The binder covered a mostly helical surface of a bacterial beta-hydroxyacyl-ACP dehydratase, where a patch of valine, leucine and tyrosine side chains lay among charged residues, next to the target's N-terminal loop. All structures and effects described here were predicted by a structural model and have not been verified by experiment.

Target sequence: MPFSFLDAWTPDGPDSAQGSRTIRPDEDYLSDHFPSFPIMPGVLMVEALVQTARRLLEQESGGHWVLGEAKAVRYGAMVQPGMVLRTTITVKKRTPEGIECKGEGLRDDGETAVSGRFIMRPLRPALSGLESRNTGVEQ

Starting minibinder, 66 residues: GLKLDEENLAKIGVSLEDTPRVLVQEIDDRYYVYLILYNGIAKYLGDLPKEEFKKDDFYVDYIVKQ

Backbone model:
Amino acid sequence: MPFSFLDAWTPDGPDSAQGSRTIRPDEDYLSDHFPSFPIMPGVLMVEALVQTARRLLEQESGGHWVLGEAKAVRYGAMVQPGMVLRTTITVKKRTPEGIECKGEGLRDDGETAVSGRFIMRPLRPALSGLESRNTGVEQ
Amino acid sequence: GLKLDEENLAKIGVSLEDTPRVLVQEIDDRYYVYLILYNGIAKYLGDLPKEEFKKDDFYVDYIVKQ
Repeated sequence: MPFSFLDAWTPDGPDSAQGSRTIRPDEDYLSDHFPSFPIMPGVLMVEALVQTARRLLEQESGGHWVLGEAKAVRYGAMVQPGMVLRTTITVKKRTPEGIECKGEGLRDDGETAVSGRFIMRPLRPALSGLESRNTGVEQ
Repeated sequence: GLKLDEENLAKIGVSLEDTPRVLVQEIDDRYYVYLILYNGIAKYLGDLPKEEFKKDDFYVDYIVKQ
């Protein structure tokens, strides 16, 4: 069964895709982040961008794609319960080191909640030590 | 500290079959730790000082810095 954080995903040519996630009031992480002011955590907004790119790359060439590096991530407007986060990903460059992407997540009202650049990399086969974990990248 | 293994996952109703991944939000000197499941459900696991985080206790997917 495909793993999906996104409620919807649509390709837009070979180098772009769009995704969306509705933030429900009953999502588990909201009760503890922040009890009196629930908002979507920044890392989960980045995950929405990453999964939008992952779906495109897996459709294009198969395999598993992981976040290798996050650059210039910026946060803007807060995403609150009841809102929809809409993601757009554009592939900027395909290199041997990875696939450079630009991403943006907007609220329903057009305000930017998250934007950034990041590099997606293929998960290598088991002979490369993949059993230990997906690559973690500290930014 | 916070440790994510099969026993501790079971305490929150999560098994390895759920394909759990750990995502971390760094704010200042603290890590805020989230679990995401294959069906897209996200759970907050807690927060701790960065220097107390033992990466070997988790399958961390990635860490995002604010």

The starting design met this surface mainly with four strands. Binder Leu23, Gln25, Tyr34, Tyr62 and Val64 gathered around target Val43, binder Arg21 formed a salt bridge with target Glu47, and the third strand ran along target Asp28 and Tyr29. Each step mutated the incumbent, meaning the best design so far, and was judged against it.

Step 1 was Q25R/Y59F. In the binder's first strand, Gln25 had rested on target Val43 and hydrogen-bonded to its backbone, while loop residue Tyr59 had lain against target Ser132 and Arg133. The pair underperformed the starting design in silico. The variant could not be placed reliably on the target. Arginine may have been too long to keep the backbone hydrogen bond, but either mutation could have been responsible.

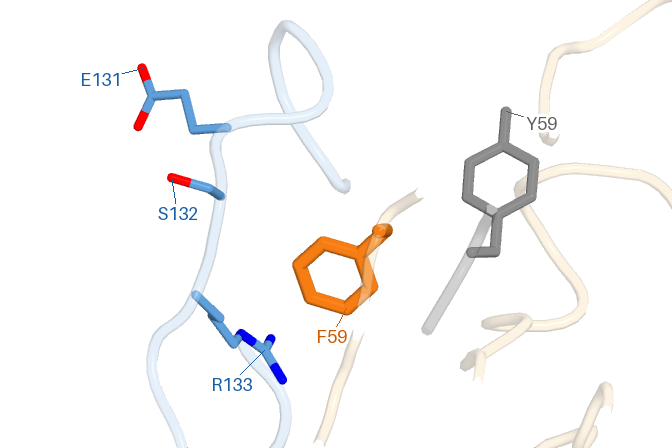
Y59F beside target Glu131, Ser132 and Arg133, with the old side chain in gray, the new one in orange and target residues in blue. Throughout, dashed lines are the polar contacts of just the one model drawn; a bond that most other predictions lack is treated as absent in the text.

Step 2 made G40V/K43H in the third strand. Binder Gly40 had only grazed target Ser4, Phe5 and Arg21, and binder Lys43 had formed a salt bridge with target Asp28. In silico, this variant underperformed by a wide margin, and no dependable binding arrangement emerged. Valine cannot easily adopt some backbone shapes open to glycine, and mostly neutral histidine is a poor partner for aspartate, so both changes were plausible causes.

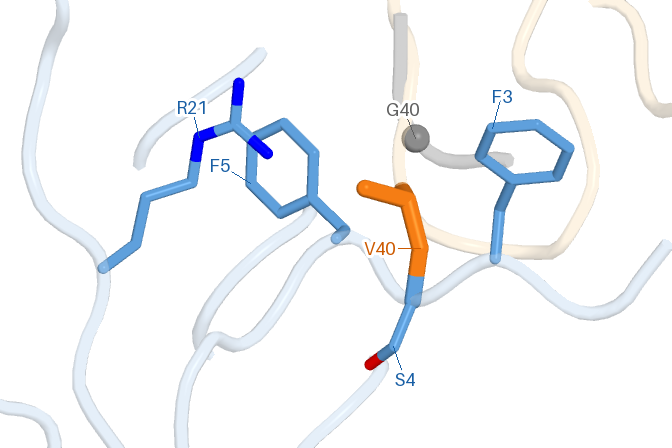
G40V with target Phe3, Ser4, Phe5 and Arg21.

Step 3 tried D61Y, at a binder loop aspartate that had made marginal contact with target Asn134 and Thr135. The mutation underperformed in silico. The resulting complex was uncertain, and the faint original contacts did not explain the loss.

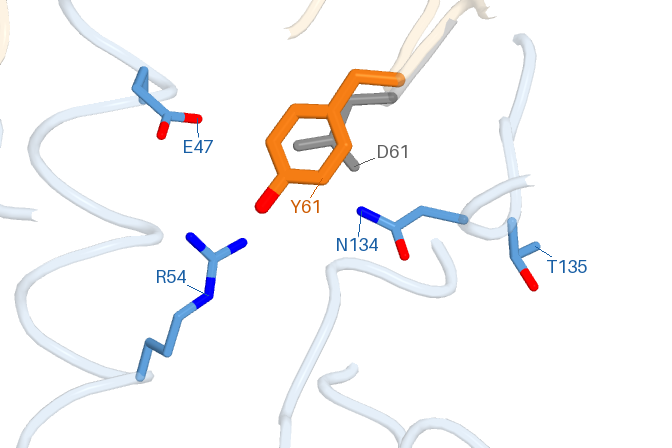
D61Y laid onto the earlier design's pose, near target Glu47, Arg54, Asn134 and Thr135.

Step 4, Y38F, removed the hydroxyl from a binder loop tyrosine that had brushed target Met1, Pro2 and Ser4. It outperformed the starting design in silico and became the incumbent. The phenylalanine still only skimmed target Met1 and Ser4, so the hydroxyl appeared dispensable, though the contacts gave no clear reason for the gain.

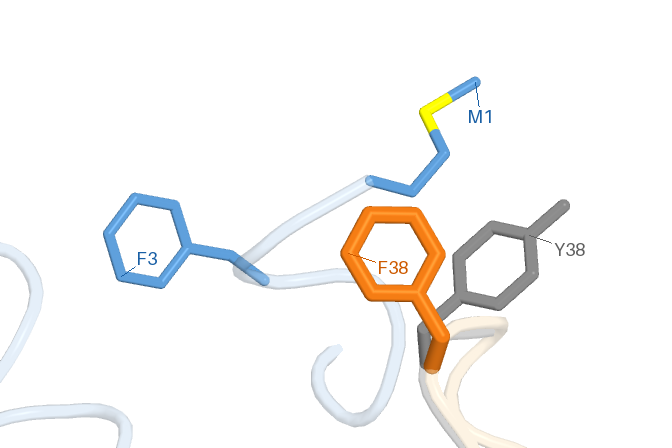
Y38F alongside target Met1 and Phe3.

Step 5 introduced R21K/L23I in the first strand. Binder Arg21 had paired with target Glu47 while sitting near the like charge of target Arg54, and binder Leu23 had leaned on the same glutamate. The variant roughly matched the incumbent in silico and was not kept. Lysine preserved the salt bridge and the nearby repulsion while packing against target Phe3 and Glu47. The new isoleucine touched target Val43 and Glu47, and binder Ile36 also reached Glu47. Conserving charge and hydrophobic character seemed sufficient, with no net benefit from the added contacts.

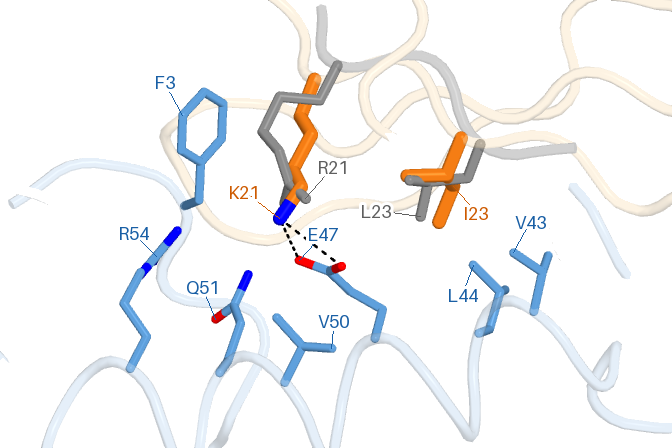
R21K/L23I among target Phe3, Val43, Glu47 and Arg54.

Step 6 was I36H/N39T. Binder Ile36, in the second strand, had sat against target Phe5, and loop residue Asn39 had lightly touched target Ser4. This design underperformed badly in silico and had no trustworthy placement on the target. Putting a polar imidazole at a hydrophobic contact was a likely cost, although the loop change was not tested separately.

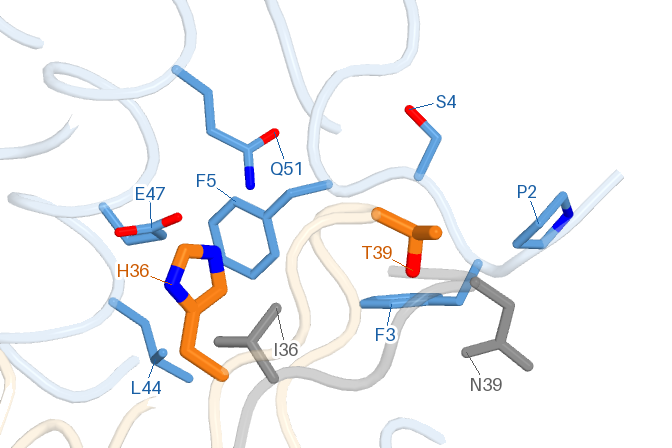
I36H/N39T near target Phe3, Ser4, Phe5 and Glu47.

Step 7 combined I36L/F38E. Binder Ile36 had contacted target Phe5, while binder Phe38 had hovered at the edge of target Met1 and Ser4. Together the mutations outperformed the incumbent in silico, and both were carried forward. Leucine kept target Phe5 and added packing against Glu47, and the new glutamate met target Pro2 and made a backbone hydrogen bond with Ser4. A better-fitting aliphatic shape, a firmer hold on the target's N-terminal loop, or both could have accounted for the gain.

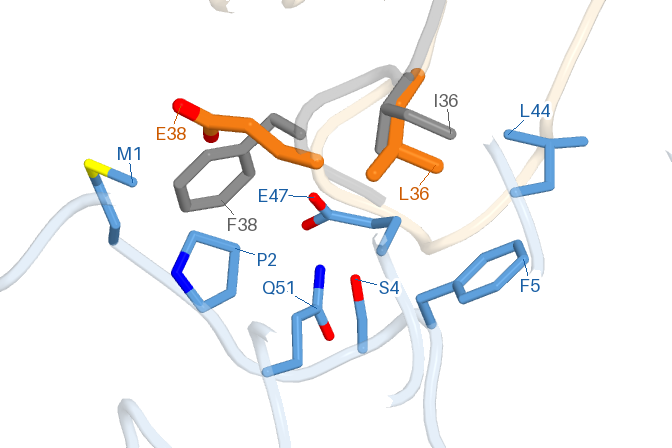
I36L/F38E with target Pro2, Ser4, Phe5 and Glu47.

Step 8 placed V64K in the fourth strand, where the binder's valine had nestled against target Val43 and Val46. The lysine variant heavily underperformed in silico. No convincing complex was predicted, probably because a charge would have had to shed water to sit against nonpolar side chains.

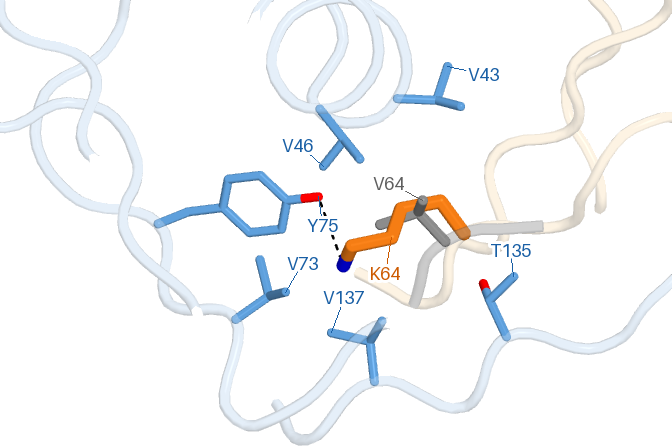
V64K facing target Val43, Val46, Val73 and Tyr75.

Step 9 made Y62R in the same strand. Binder Tyr62 had covered target Val43, Val46 and Leu67 and hydrogen-bonded to both the backbone and side chain of target Glu47. In silico, the mutation underperformed severely. Arginine still reached target Val43 and Leu67 and formed a salt bridge with Glu47, and some packing appeared elsewhere, but the Val46 contact and the tyrosine's hydrogen bonds were gone. A charge pair apparently could not replace a ring that offered both broad packing and a well-placed hydroxyl.

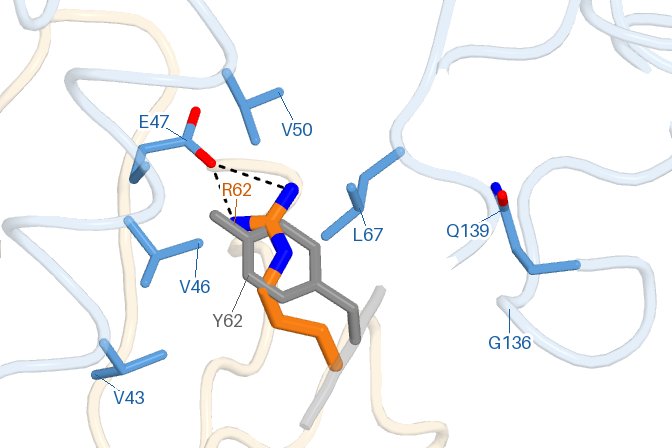
Y62R among target Val43, Val46, Glu47 and Leu67.

Step 10 was E38P/I41E. Binder Glu38 had engaged target Pro2 and Ser4, whereas Ile41, in the binder's third strand, had made no lasting contact with the target. The pair outperformed the incumbent in silico and took its place. Proline lay against target Phe3 and shared a backbone-to-backbone hydrogen bond with it. Binder Glu41 formed a salt bridge with target Arg24, despite the like charge of target Glu27 nearby. Proline may have stiffened the loop with its carbonyl well aimed, and glutamate may have secured the rim, but this step did not separate their contributions.

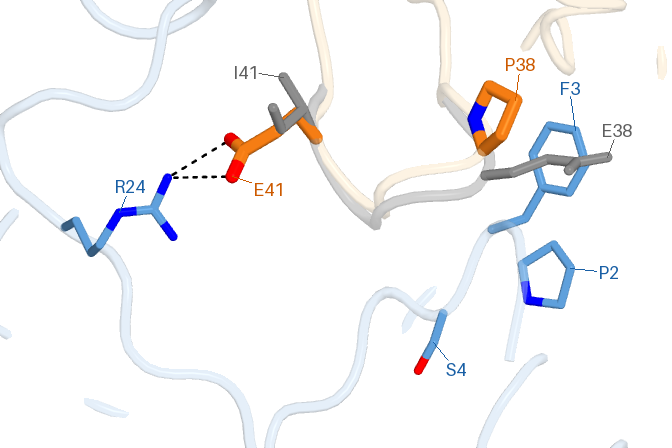
E38P/I41E beside target Pro2, Phe3, Ser4 and Arg24.

Step 11 tested L36F, at a binder leucine that by then rested against target Phe3 and Glu47. Phenylalanine underperformed leucine in silico. The ring touched target Phe3 and Phe5 but lost Glu47, suggesting that a flat aromatic suited this space less well than a branched aliphatic chain, even with aromatic neighbours.

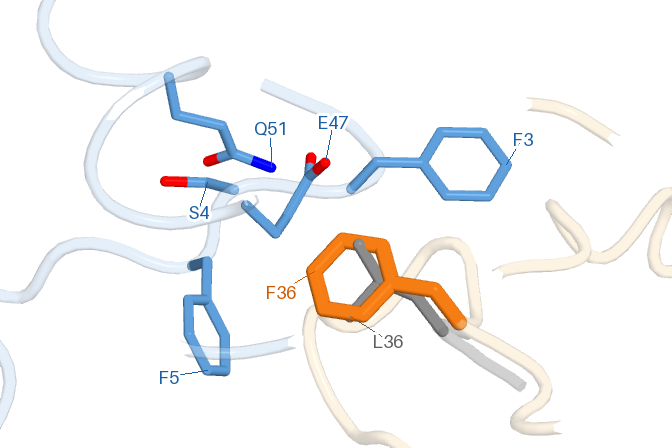
L36F with target Phe3, Phe5, Glu47 and Gln51.

Step 12 introduced D18A/R21E. Binder Asp18, in a loop, had scarcely reached target Phe3. Binder Arg21 had lain on that ring and paired with target Glu47, close to target Arg54. The variant underperformed by a large margin in silico, and its position on the target was unresolved. Reversing the charge might have suited Arg54, but it probably set one carboxylate against another at Glu47. A contribution from D18A could not be excluded.

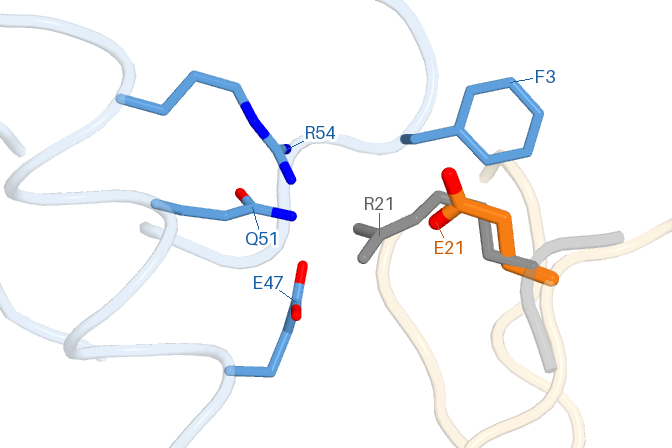
R21E laid onto the earlier design's pose, with target Phe3, Glu47, Gln51 and Arg54.

Step 13, E41W, replaced the binder glutamate that had paired with target Arg24 near target Glu27. This single mutation greatly underperformed in silico. Tryptophan found no stable partner on the target, and a salt bridge regained between binder Lys43 and target Asp28 did not compensate. The result suggested that the pairing with Arg24 was worth more than hydrophobic bulk, consistent with the earlier isoleucine's lack of steady contact here.

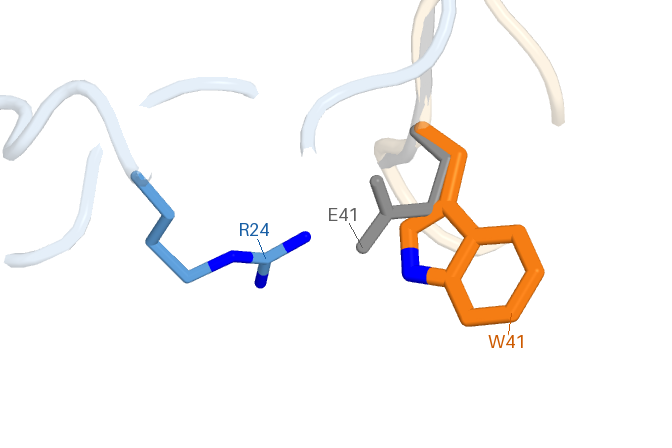
E41W next to target Arg24.

Step 14 made L36Q, at the binder leucine that had packed against target Phe3 and Glu47. In silico, glutamine underperformed by a long way. It retained only Phe3, although binder Lys43 paired with target Asp28 and binder Tyr59 met target Arg133. Because glutamine is close to leucine in size, its polarity was the likely problem, which would also explain why phenylalanine had cost less.

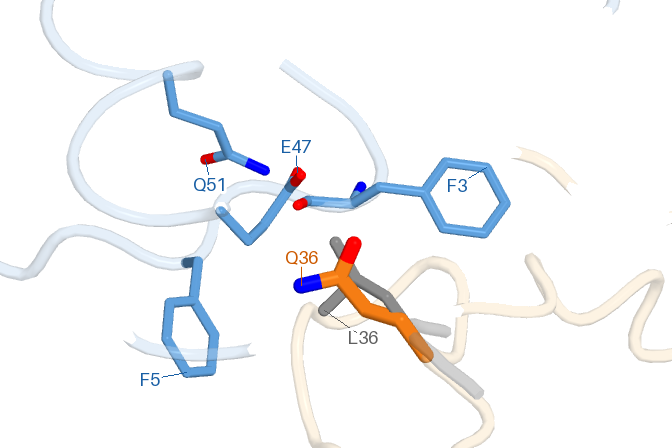
L36Q near target Phe3, Phe5, Glu47 and Gln51.

Step 15 was Y34M/V64F. In the second strand, binder Tyr34 had spanned target Tyr29, Pro41 and Val43, while binder Val64 had touched target Val43 and Val46. The double mutant strongly underperformed in silico. Methionine contacted target His33 and Pro41, and phenylalanine extended across target Val46, Leu67, Ala70 and Val73. Neither touched Val43, and although new contacts formed elsewhere, binder Glu41 lost target Arg24. One or both mutations may have shifted how the sheet sat on the target.

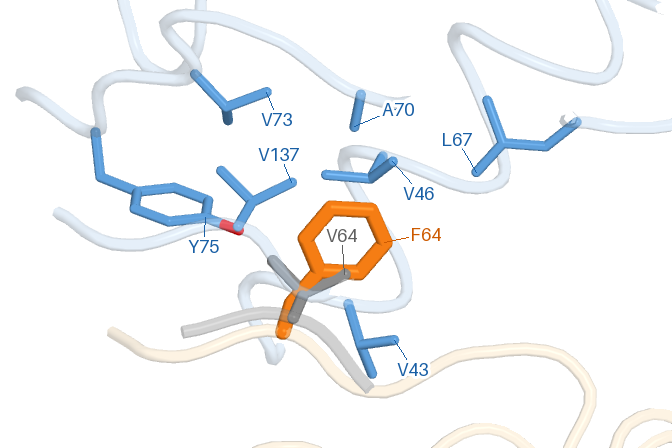
V64F among target Val43, Val46, Leu67, Ala70 and Val73.

Step 16 tried A42P/K55I. Binder Ala42, in the third strand, had tucked against target Tyr29 and Leu44, while the binder's loop residue Lys55 had no persistent target contact in the incumbent. The combination underperformed in silico. Proline kept alanine's partners and added target Phe5, and isoleucine remained unengaged. Binder Lys43 gained a salt bridge with target Asp28, but the one between binder Glu41 and target Arg24 disappeared. Proline, which lacks a backbone amide hydrogen, may have distorted the strand and displaced its neighbour, though it was not tested alone.

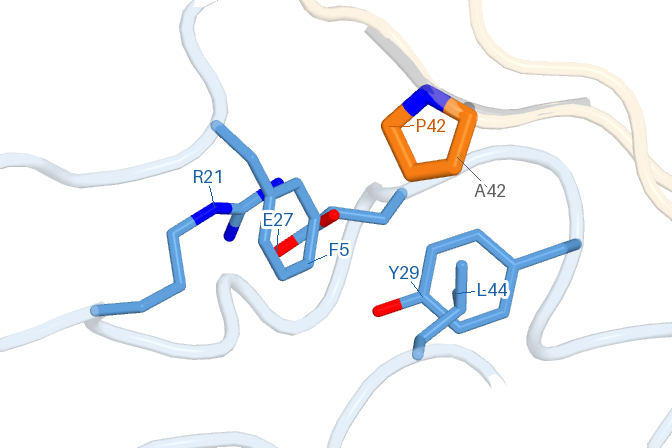
A42P with target Phe5, Tyr29 and Leu44.

Step 17 combined Y62I/Q66S. Binder Tyr62 had lain across target Val43, Val46 and Leu67 while hydrogen-bonding to Glu47, and the binder's terminal Gln66 had rested on target Tyr75. The variant underperformed drastically in silico. Isoleucine touched target Val43, Glu47 and Leu67 but lost Val46 and the hydrogen bonds, serine hardly reached Tyr75, and binder Glu41 again parted from target Arg24. The losses shared with Y62R pointed to the missing tyrosine, although Q66S may have added to the cost.

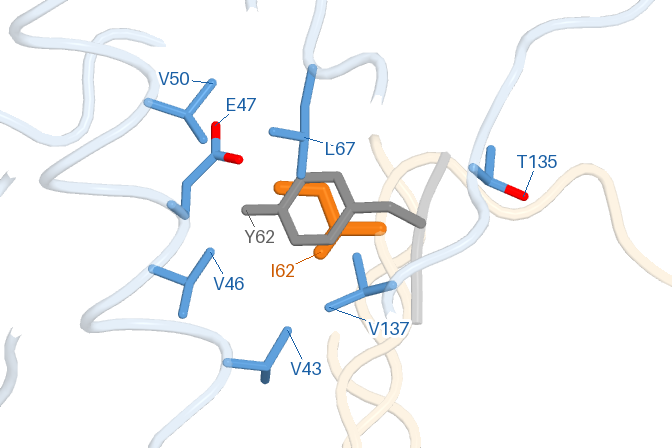
Y62I beside target Val43, Val46, Glu47 and Leu67.

The best design overall was the incumbent from step 10, which carried I36L/Y38P/I41E relative to the starting design and far outperformed it in silico. Its interface was predicted with confidence.

Final sequence: GLKLDEENLAKIGVSLEDTPRVLVQEIDDRYYVYLLLPNGEAKYLGDLPKEEFKKDDFYVDYIVKQ

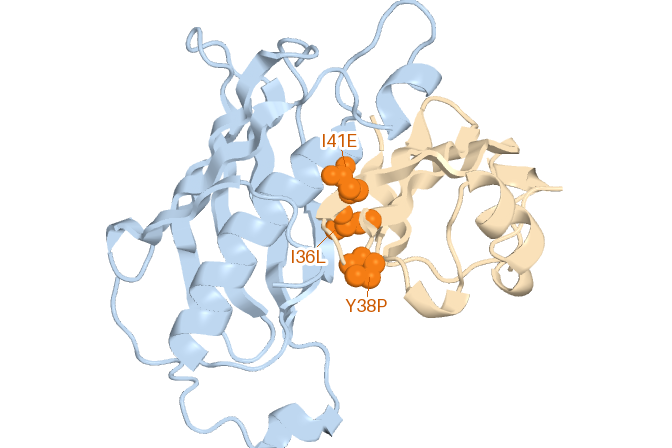
The whole final complex, with the target in pale blue, the binder in pale orange and side chains that differ from the start as orange spheres.

Taken together, the predictions favored a binder with a closely fitted hydrophobic centre over target Val43 and Val46. On the binder, that meant tyrosine at 62 for packing and hydrogen bonds to target Glu47, a compact nonpolar residue at 64, tyrosine at 34, and glutamine at 25 reaching the target backbone. The evidence for 25, for 34 and for size at 64 came only from paired mutations. Around target Glu47, they favored a positive charge at binder position 21 and an aliphatic residue at 23, where lysine with isoleucine served about as well as arginine with leucine. At binder position 36, leucine was preferred to an aromatic or polar side chain.

At the rim, the predictions favored glutamate at binder position 41 facing target Arg24, in a design that also set proline at 38 against target Phe3 and alanine at 42 against target Tyr29 and Leu44. They disfavored positive charges at binder positions 62 and 64, polarity at 36 and a bulky aromatic at 41, along with variants carrying an acid at 21, valine at 40 with histidine at 43, or proline at 42. New contacts elsewhere did not make up for losing the central packing or the salt bridge to target Arg24.